The surface this antibody covers is a mostly helical patch on an antibiotic biosynthesis monooxygenase from a gammaproteobacterium. Polar and charged side chains share it with a few hydrophobic ones, and loops from both chains of the antibody's Fv lie across it.

The target sequence: MAVVLTGYIKVSRSERRVIQQHLAQHIQNTRQEAGCLAFEVNQSAEDDCVFTVFECFKDQAAFESHQARVKVSLWGEISRNAERVYSIETRDAATSVKAL

The starting antibody: VH: EVQLVESGGVLVKPGGSLKLSCAASGFTFSEYLMSWVRQTPEKRLEWVATIGTSGGRAYYTDDVKGRFTVSRDNARNNLFLQMSHLRSEDTGIYYCSRVWSYGESDFWGRGTTLTVSS VL: DIQMTQSPTSLSVSVGETVTITCRISENVYSGLAWYQQKEGKSPQLLVYATDNLEDGVPSRFSGSGSGTQYSLKINSLQSEDFGNYYCQHNLTIRFTFGGGTKVEIK

Folding the sequences together gives this model.
């Protein structure tokens, strides 16, 4: 069962630039993880302190491995104070990811 | 224009304590993670500690946990390393470095030399 | 911790030769690898970050490559100012680890 996460993070105005500057490595590392099917993070055009998030992992184990890696990563430290508003659901792995 | 200047390295006896300082200028100090890296007499580079941008969380190599404390003063652009229970293996040149986007140390100070010897 | 093996430990080469230094890592670092140069009596200086990105001011004769658990720094047509020590460093986790170093010296 694929795991799909959608939502956003919100950072303080003072952290916005540091978050932007570290985002590329976070995306690159996540997309290279085994079991990462899709990973998108985009700064909101309406509020530059908000970053929309879409993630899809092949199964729960891949999702949990991603979370464990992030916790000890540079991104994990940079984003530790960010407000996270996520919706997580599972989907049939035989169905293609339709997130984009 | 970026400068990192370490100070405080001296000769200390085993078991002693010492505080190193790193003065930063020419950049927005609070936007960077900062690290301490030491170079042994054998020329090996060893990561010692990293501190987050706010100073709220710090990370240490296992060898120094419980003996060393990294801290920062963002108002004064200073990074510190408080060391205790020093051992001869702690001898080396201590560099402060700033850590950027991909985890690279993109600027290094000139270093300060610590010698731990009886 | 992630273990890093840098080879060779030393090289004796002439100006104009091509040099390759290898860094092997105990686990996948997702291209999160940097290279540093340290000349005698100086601080380390960043050459390459994220596998293959040259830091500003680094000559184009330097290049990085690799993926997964094996990475390389290449110096094409080595110049007299390139002698010194070279170190790799991973940054997969915030616990940054360095390779053992490679001394490049004049033959």
């Amino acid at each position: 069962m694929a795991v799909v996460l959608t939502g956003y993070i919100k950072v303080s105005r003072s952290e916005r630039r540091v978050i932007q500057q570290h985002l590329a490595q976070h995306i690159q590392n996540t997309r290279q993880e085994a079991g990462c099917l899709a990973f998108e993070v985009n700064q909101s055009a309406e509020d530059d302190c908000v970053f929309t998030v879409f993630e899809c992992f092949k199964d729960q184990a891949a999702f949990e491995s991603h979370q464990a890696r992030v916790k000890v990563s540079l991104w994990g430290e940079i984003s530790r104070n960010a407000e996270r508003v996520y919706s997580i659901e599972t989907r049939d792995a035989a169905t293609s990811v339709k997130a984009l | 224009e970026v400068q990192l200047v370490e100070s405080g390295g001296v000769l200390v006896k085993p078991g002693g304590s010492l505080k190193l300082s790193c003065a930063a200028s020419g950049f927005t100090f609070s936007e960077y993670l900062m690290s301490w890296v030491r170079q042994t007499p054998e020329k090996r580079l060893e990561w010692v500690a990293t501190i987050g941008t706010s100073g709220g969380r710090a990370y240490y190599t296992d060898d120094v946990k419980g003996r060393f404390t990294v801290s920062r003063d963002n108002a004064r652009n200073n990074l510190f390393l408080q060391m205790s229970h020093l051992r001869s293996e702690d001898t080396g040149i201590y560099y402060c470095s700033r850590v950027w986007s991909y985890g690279e140390s993109d600027f290094w100070g000139r270093g300060t030399t610590l010698t731990v010897s009886s | 911790d992630i273990q890093m093996t840098q080879s060779p430990t030393s090289l004796s080469v002439s100006v104009g030769e091509t040099v390759t230094i290898t860094c092997r890592i105990s686990e996948n670092v997702y291209s999160g690898l940097a290279w540093y140069q340290q000349k005698e009596g100086k601080s380390p200086q960043l050459l390459v970050y994220a596998t293959d990105n040259l830091e500003d001011g680094v000559p184009s004769r330097f290049s990085g490559s690799g993926s997964g658990t094996q990475y390389s720094l290449k110096i094409n047509s080595l110049q007299s100012e390139d002698f010194g020590n070279y170190y790799c460093q991973h940054n997969l986790t915030i616990r940054f680890t360095f390779g053992g170093g490679t001394k490049v010296e004049i033959k």

All structures and binding outcomes here are computed, and none has been measured. Residues are numbered sequentially along each chain, not by an antibody scheme. Each mutant is built on and compared with the best design so far, called the template.

Are asparagine in place of light-chain Tyr30 and glutamine in place of light-chain Ser31 a downgrade from the template? Yes, a large predicted one. The tyrosine rests against the target's Asn29, Gln32 and Glu33, while the serine only grazes Gln28 and Gln32. The mutant has no reliable modelled pose. Losing the broad ring may be the trouble, but the two replacements cannot be separated.

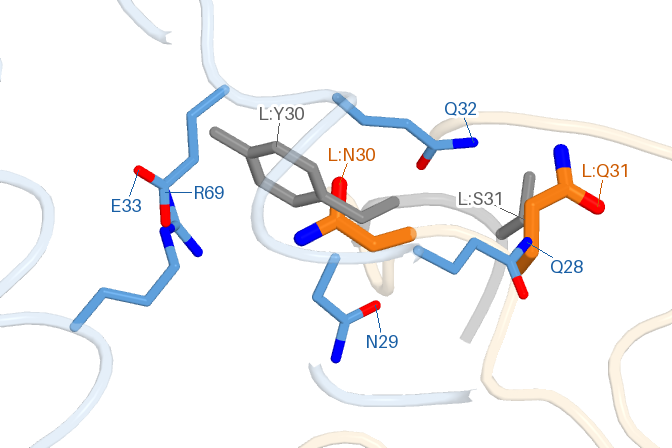
Light-chain Tyr30 to asparagine and Ser31 to glutamine near target Asn29, Gln32 and Glu33, with old side chains gray, new ones orange and the target's blue. Each close-up shows one of several predicted models, with close polar atoms joined by dashes; the description keeps to bonds found in a majority of the models.

With arginine in place of heavy-chain Tyr59 and glutamine in place of heavy-chain Gly103, does predicted binding rise, fall or hold? It falls sharply. Tyr59 lies against the target's Glu77 and hydrogen-bonds to it, and Gly103 skims Gln25 and Leu74. Arginine might seem a natural partner for glutamate, yet no convincing complex emerges. The lost ring or crowding at the glycine could be responsible.

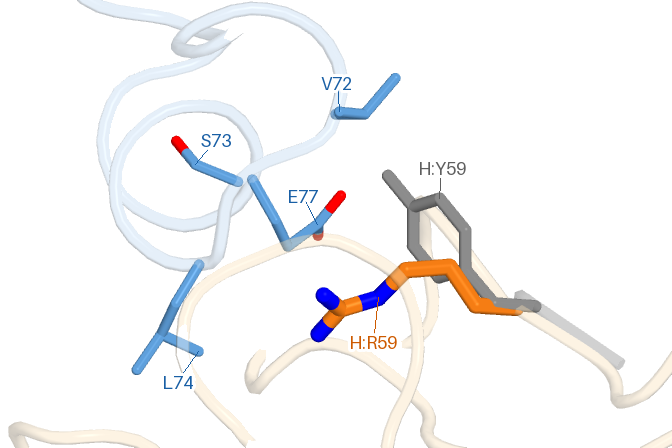
Arginine in place of heavy-chain Tyr59, overlaid on the template's pose near target Leu74 and Glu77.

Do lysine in place of heavy-chain Tyr59 and glycine in place of light-chain Tyr30 cost us any binding? Yes, a great deal is predicted to go, and the pose becomes uncertain. Two aromatic contacts are removed at once, one with the target's Glu77 and one with Asn29, Gln32 and Glu33. A flexible lysine and a residue with no side chain are probably poor stand-ins.

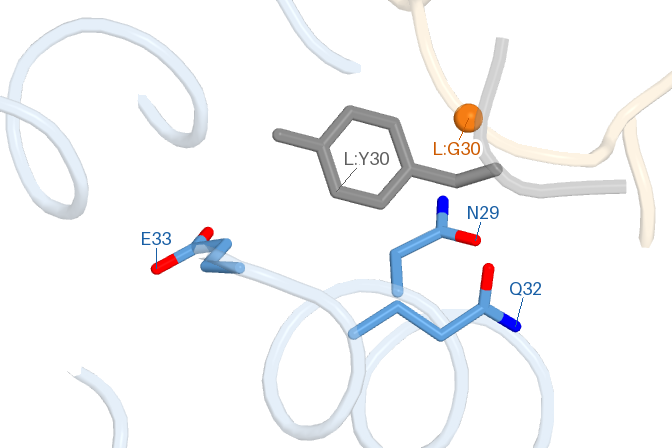
Glycine in place of light-chain Tyr30, overlaid on the template's pose near target Asn29, Gln32 and Glu33.

Should glycine in place of heavy-chain Tyr59, with alanine in place of heavy-chain Ser101, count as a step down? Yes, a steep one in the prediction. Ser101, in CDR-H3, hydrogen-bonds to the backbone of the target's Gln21 and uses its own backbone to bond with His22. Alanine lacks the hydroxyl, and glycine offers Glu77 no side chain. With no dependable pose, neither can be singled out.

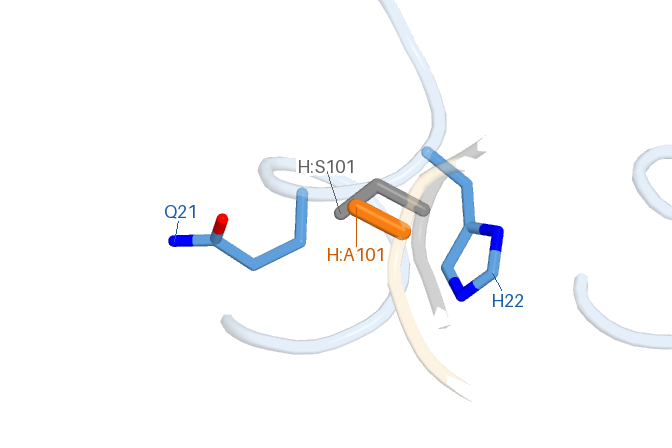
Alanine in place of heavy-chain Ser101, near target Gln21 and His22.

Does tyrosine in place of light-chain Asn91 increase binding, decrease it or leave it unchanged? Predicted binding decreases greatly. This CDR-L3 asparagine hydrogen-bonds to the target's Gln25, amide to amide. The mutant cannot be placed with confidence, which suggests the much larger ring does not fit there.

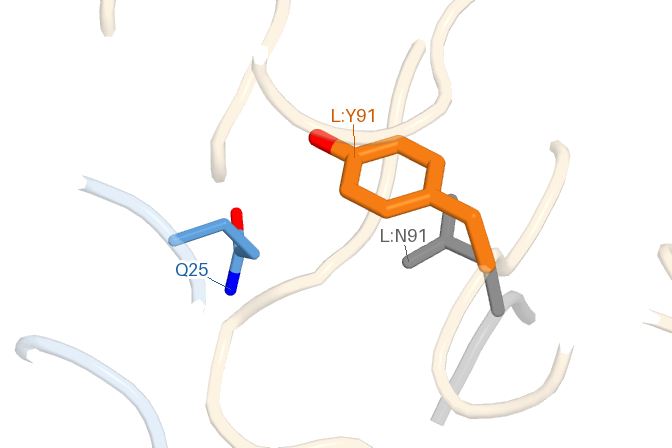
Tyrosine in place of light-chain Asn91, near target Gln25.

Is there a price for threonine in place of heavy-chain Gly52 and valine in place of light-chain Tyr30? Yes, a heavy predicted loss, with no trustworthy pose. Gly52 just brushes the target's Glu77, and a branched side chain may crowd that spot. Valine, meanwhile, is probably too short to cover Asn29, Gln32 and Glu33 as the tyrosine does.

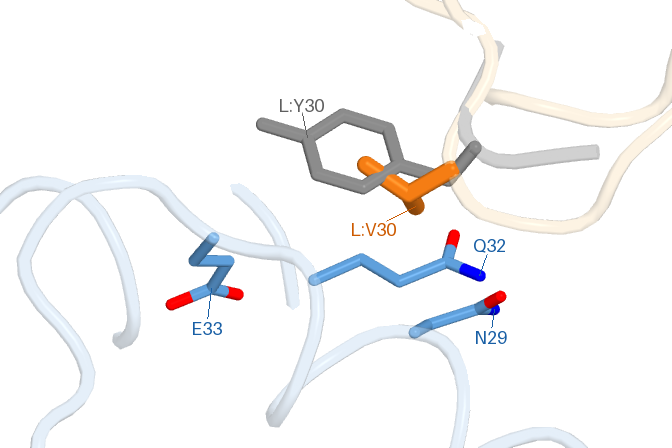
Valine in place of light-chain Tyr30, near target Asn29, Gln32 and Glu33.

Is tyrosine in place of light-chain Leu92 a downgrade? No, it is a large predicted upgrade, and this mutant becomes the template. Leucine packs against the target's Arg69. Tyrosine keeps that contact, adds Ser73 and forms a backbone-to-backbone hydrogen bond with Leu74.

Its neighbours adjust too. Light-chain Phe96 now meets target Leu74, and light-chain Asn91 bonds to Gln25 through its backbone instead of its side chain. Light-chain Tyr30 gives up its packing on Glu33, as does light-chain Thr93 on Val72. The larger ring seems to seat CDR-L3 better along this stretch of the target.

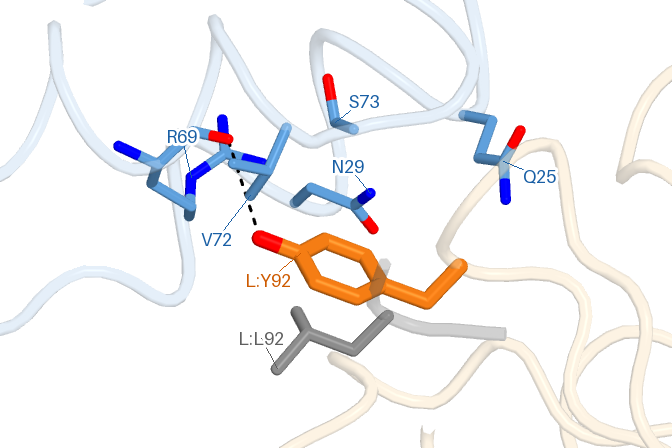
Tyrosine in place of light-chain Leu92, near target Arg69, Val72 and Ser73.

Which way does glycine in place of heavy-chain Ser101 move predicted binding? Far down, leaving no credible pose. In this template the serine nestles against the target's Gln21 and bonds to His22 through its backbone. Glycine could still make that bond, so the lost side chain or a floppier loop is the likelier cause.

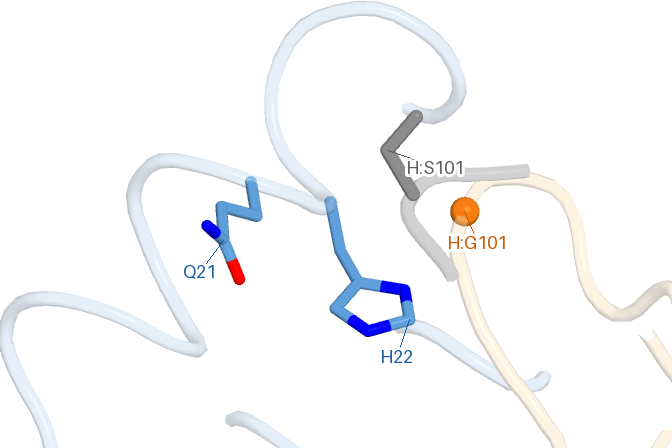
Glycine in place of heavy-chain Ser101, near target Gln21 and His22.

Do proline in place of heavy-chain Arg57 and phenylalanine in place of heavy-chain Tyr59 cost us anything? Yes, predicted binding drops steeply. Arg57 forms a salt bridge with the target's Glu77 while sitting close to the like-charged Arg80. Proline removes that repulsion and still touches Arg80, but loses the bridge. Phenylalanine stays against Glu77 but cannot hydrogen-bond to it.

Heavy-chain Ser101 regains its bond to the backbone of target Gln21, apparently too little to compensate. Together, the replacements suggest that Glu77 needs polar partners as well as cover.

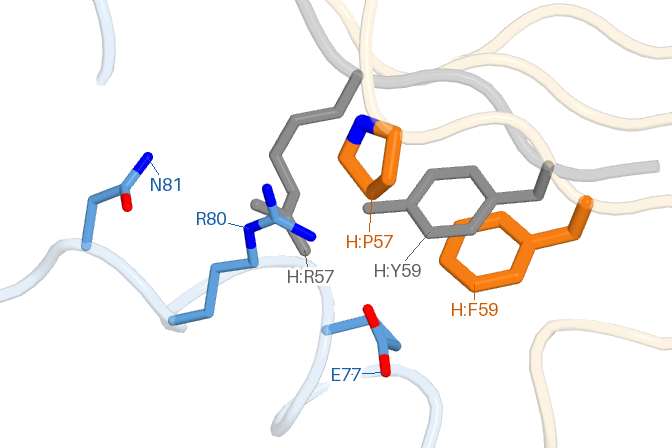
Proline in place of heavy-chain Arg57 and phenylalanine in place of heavy-chain Tyr59, near target Glu77 and Arg80.

Are isoleucine in place of heavy-chain Tyr59 and phenylalanine in place of light-chain Tyr92 a step backward? Yes, a long one by the computation, and the pose is unresolved. Isoleucine cannot hydrogen-bond to the target's Glu77. Phenylalanine could in principle keep the packing on Arg69 and Ser73 and the backbone bond to Leu74, so this pair cannot tell us whether the hydroxyl of light-chain Tyr92 matters.

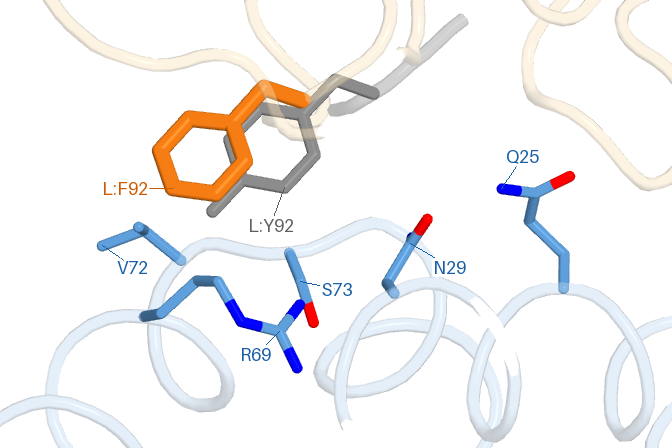
Phenylalanine in place of light-chain Tyr92, near target Arg69, Val72 and Ser73.

Does phenylalanine in place of heavy-chain Leu33 raise, lower or preserve binding? It is predicted to lower it greatly. Leucine sits against the target's Ile78, and phenylalanine touches both Ile78 and Val18. But light-chain Tyr30 and Asn91 lose their backbone hydrogen bonds to target Gln32 and Gln25, respectively. The extra bulk may nudge the whole antibody out of position.

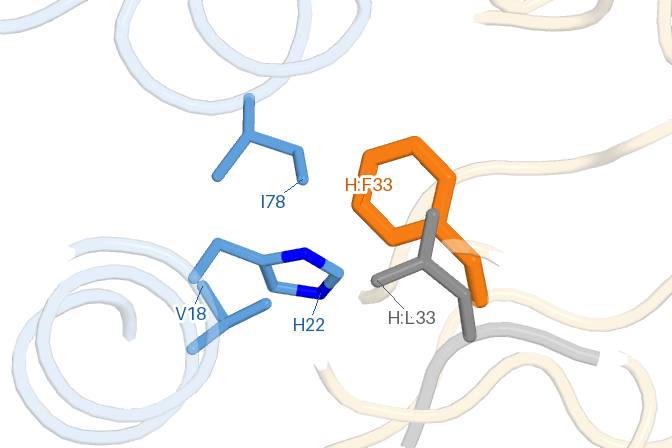
Phenylalanine in place of heavy-chain Leu33, near target Val18, His22 and Ile78.

Do we give up any binding with leucine in place of both heavy-chain Gly103 and light-chain Phe96? Yes, the predicted loss is large, and no firm pose is found. The glycine lightly touches the target's His22, Gln25 and Leu74, perhaps leaving no room for a side chain. The phenylalanine presses on Leu74, which a smaller leucine may cover less well.

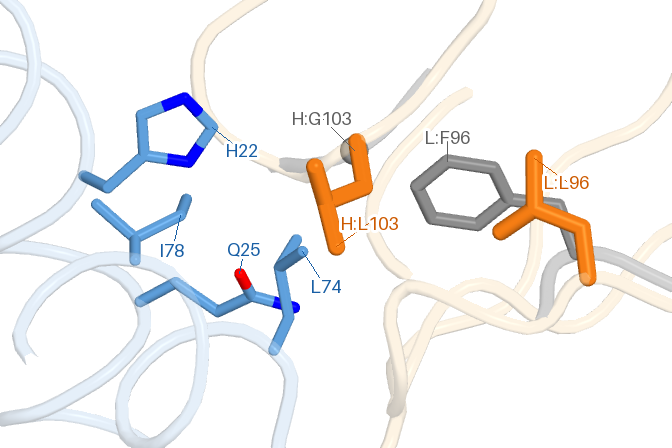
Leucine in place of heavy-chain Gly103 and light-chain Phe96, overlaid on the template's pose near target His22, Gln25 and Leu74.

Do aspartate in place of heavy-chain Glu31 and serine in place of light-chain Gly32 amount to a downgrade? No, they are a predicted upgrade, and both carry forward into the template. The shorter aspartate still touches the target's Arg17 but loses glutamate's salt bridge to it. Where glycine had no steady contact, serine hydrogen-bonds to Gln25 and Asn29.

Next door, light-chain Ser31 gains a hydrogen bond to target Gln32, while light-chain Tyr30 stops packing against that residue. Small hydroxyls suit this amide-rich helix and plausibly explain the gain, though neither replacement is tested alone.

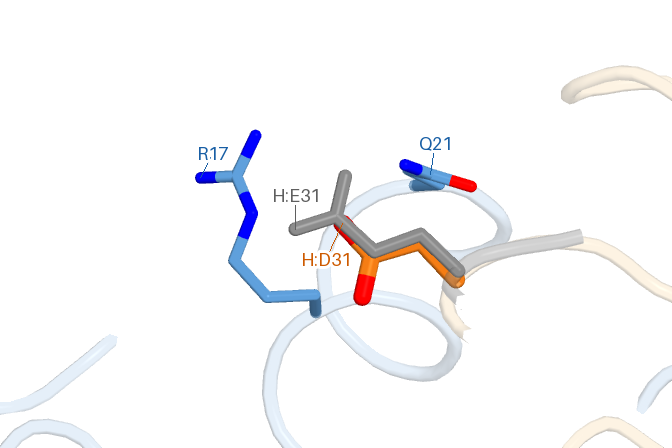
Aspartate in place of heavy-chain Glu31, near target Arg17 and Gln21.

With phenylalanine in place of heavy-chain Leu33 and leucine in place of light-chain Thr93, is predicted binding higher, lower or the same? Much lower, with no reliable pose. Leu33 contacts the target's Ile78, and Thr93 only skirts Val72, Ser73 and Leu74. Since the phenylalanine already fares badly alone, this says little about the new leucine.

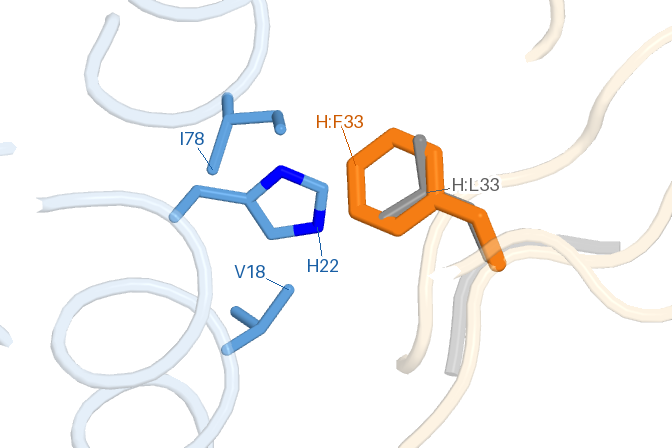
Phenylalanine in place of heavy-chain Leu33, overlaid on the template's pose near target Val18, His22 and Ile78.

Do tyrosine in place of heavy-chain Arg57 and serine in place of light-chain Tyr30 come at a cost? Yes, a large predicted one, and the complex cannot be modelled with confidence. Tyrosine cannot replace arginine's salt bridge to the target's Glu77. Serine could keep the backbone bonds from light-chain Tyr30 to Gln28 and Gln32, but hardly the ring's packing on Asn29 and Arg69. Either loss could matter.

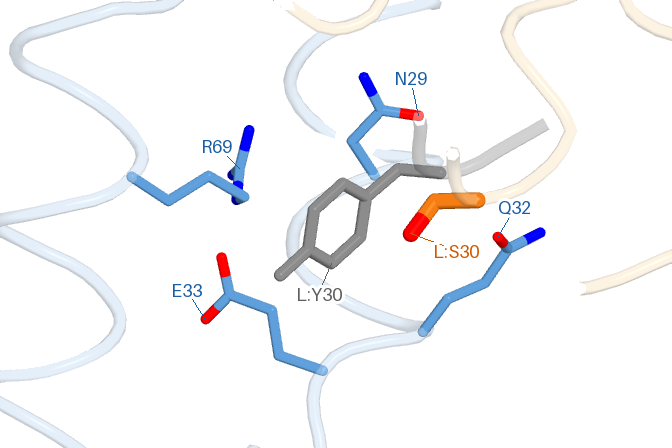
Serine in place of light-chain Tyr30, near target Asn29, Gln32 and Arg69.

The best design overall carries tyrosine in place of light-chain Leu92, serine in place of light-chain Gly32 and aspartate in place of heavy-chain Glu31. Its modelled interface is confident, and it is predicted to bind far better than the starting antibody.

Its sequence: VH: EVQLVESGGVLVKPGGSLKLSCAASGFTFSDYLMSWVRQTPEKRLEWVATIGTSGGRAYYTDDVKGRFTVSRDNARNNLFLQMSHLRSEDTGIYYCSRVWSYGESDFWGRGTTLTVSS VL: DIQMTQSPTSLSVSVGETVTITCRISENVYSSLAWYQQKEGKSPQLLVYATDNLEDGVPSRFSGSGSGTQYSLKINSLQSEDFGNYYCQHNYTIRFTFGGGTKVEIK

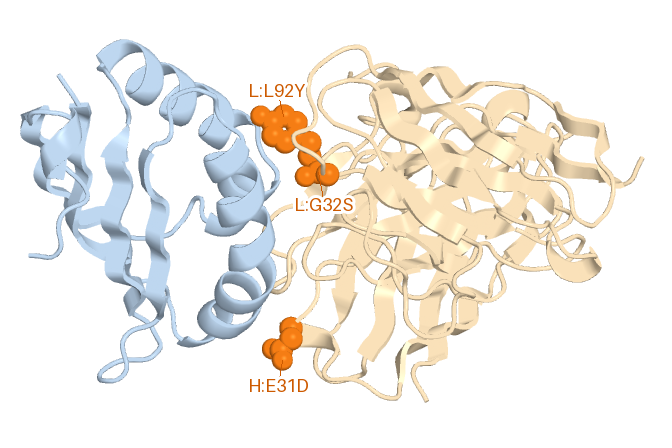
The whole final complex, with the target pale blue, the antibody pale orange and side chains that differ from the start as orange spheres.

What does this target want from a binder? The predictions favor tyrosine at light-chain 92, lying along the target's Arg69, Val72 and Ser73, with light-chain Ile94 and Phe96 covering Leu74. Along the target helix bearing Gln25, Asn29 and Gln32, they favor small polar side chains at light-chain 31, 32 and 91, beside the ring of light-chain Tyr30. Heavy-chain Trp100, Ser101 and Tyr102 cover the stretch from Gln21 to Gln28. Target Glu77 appears best served by a positive charge at heavy-chain 57 and a hydrogen-bonding ring at heavy-chain 59.

The clearest things to avoid, each predicted to hurt on its own, are large rings at heavy-chain 33 or light-chain 91 and glycine at heavy-chain 101. Replacing heavy-chain Arg57 or Tyr59 or light-chain Tyr30, or enlarging heavy-chain Gly52 or Gly103, also looks unfavorable, though that evidence comes only from paired replacements.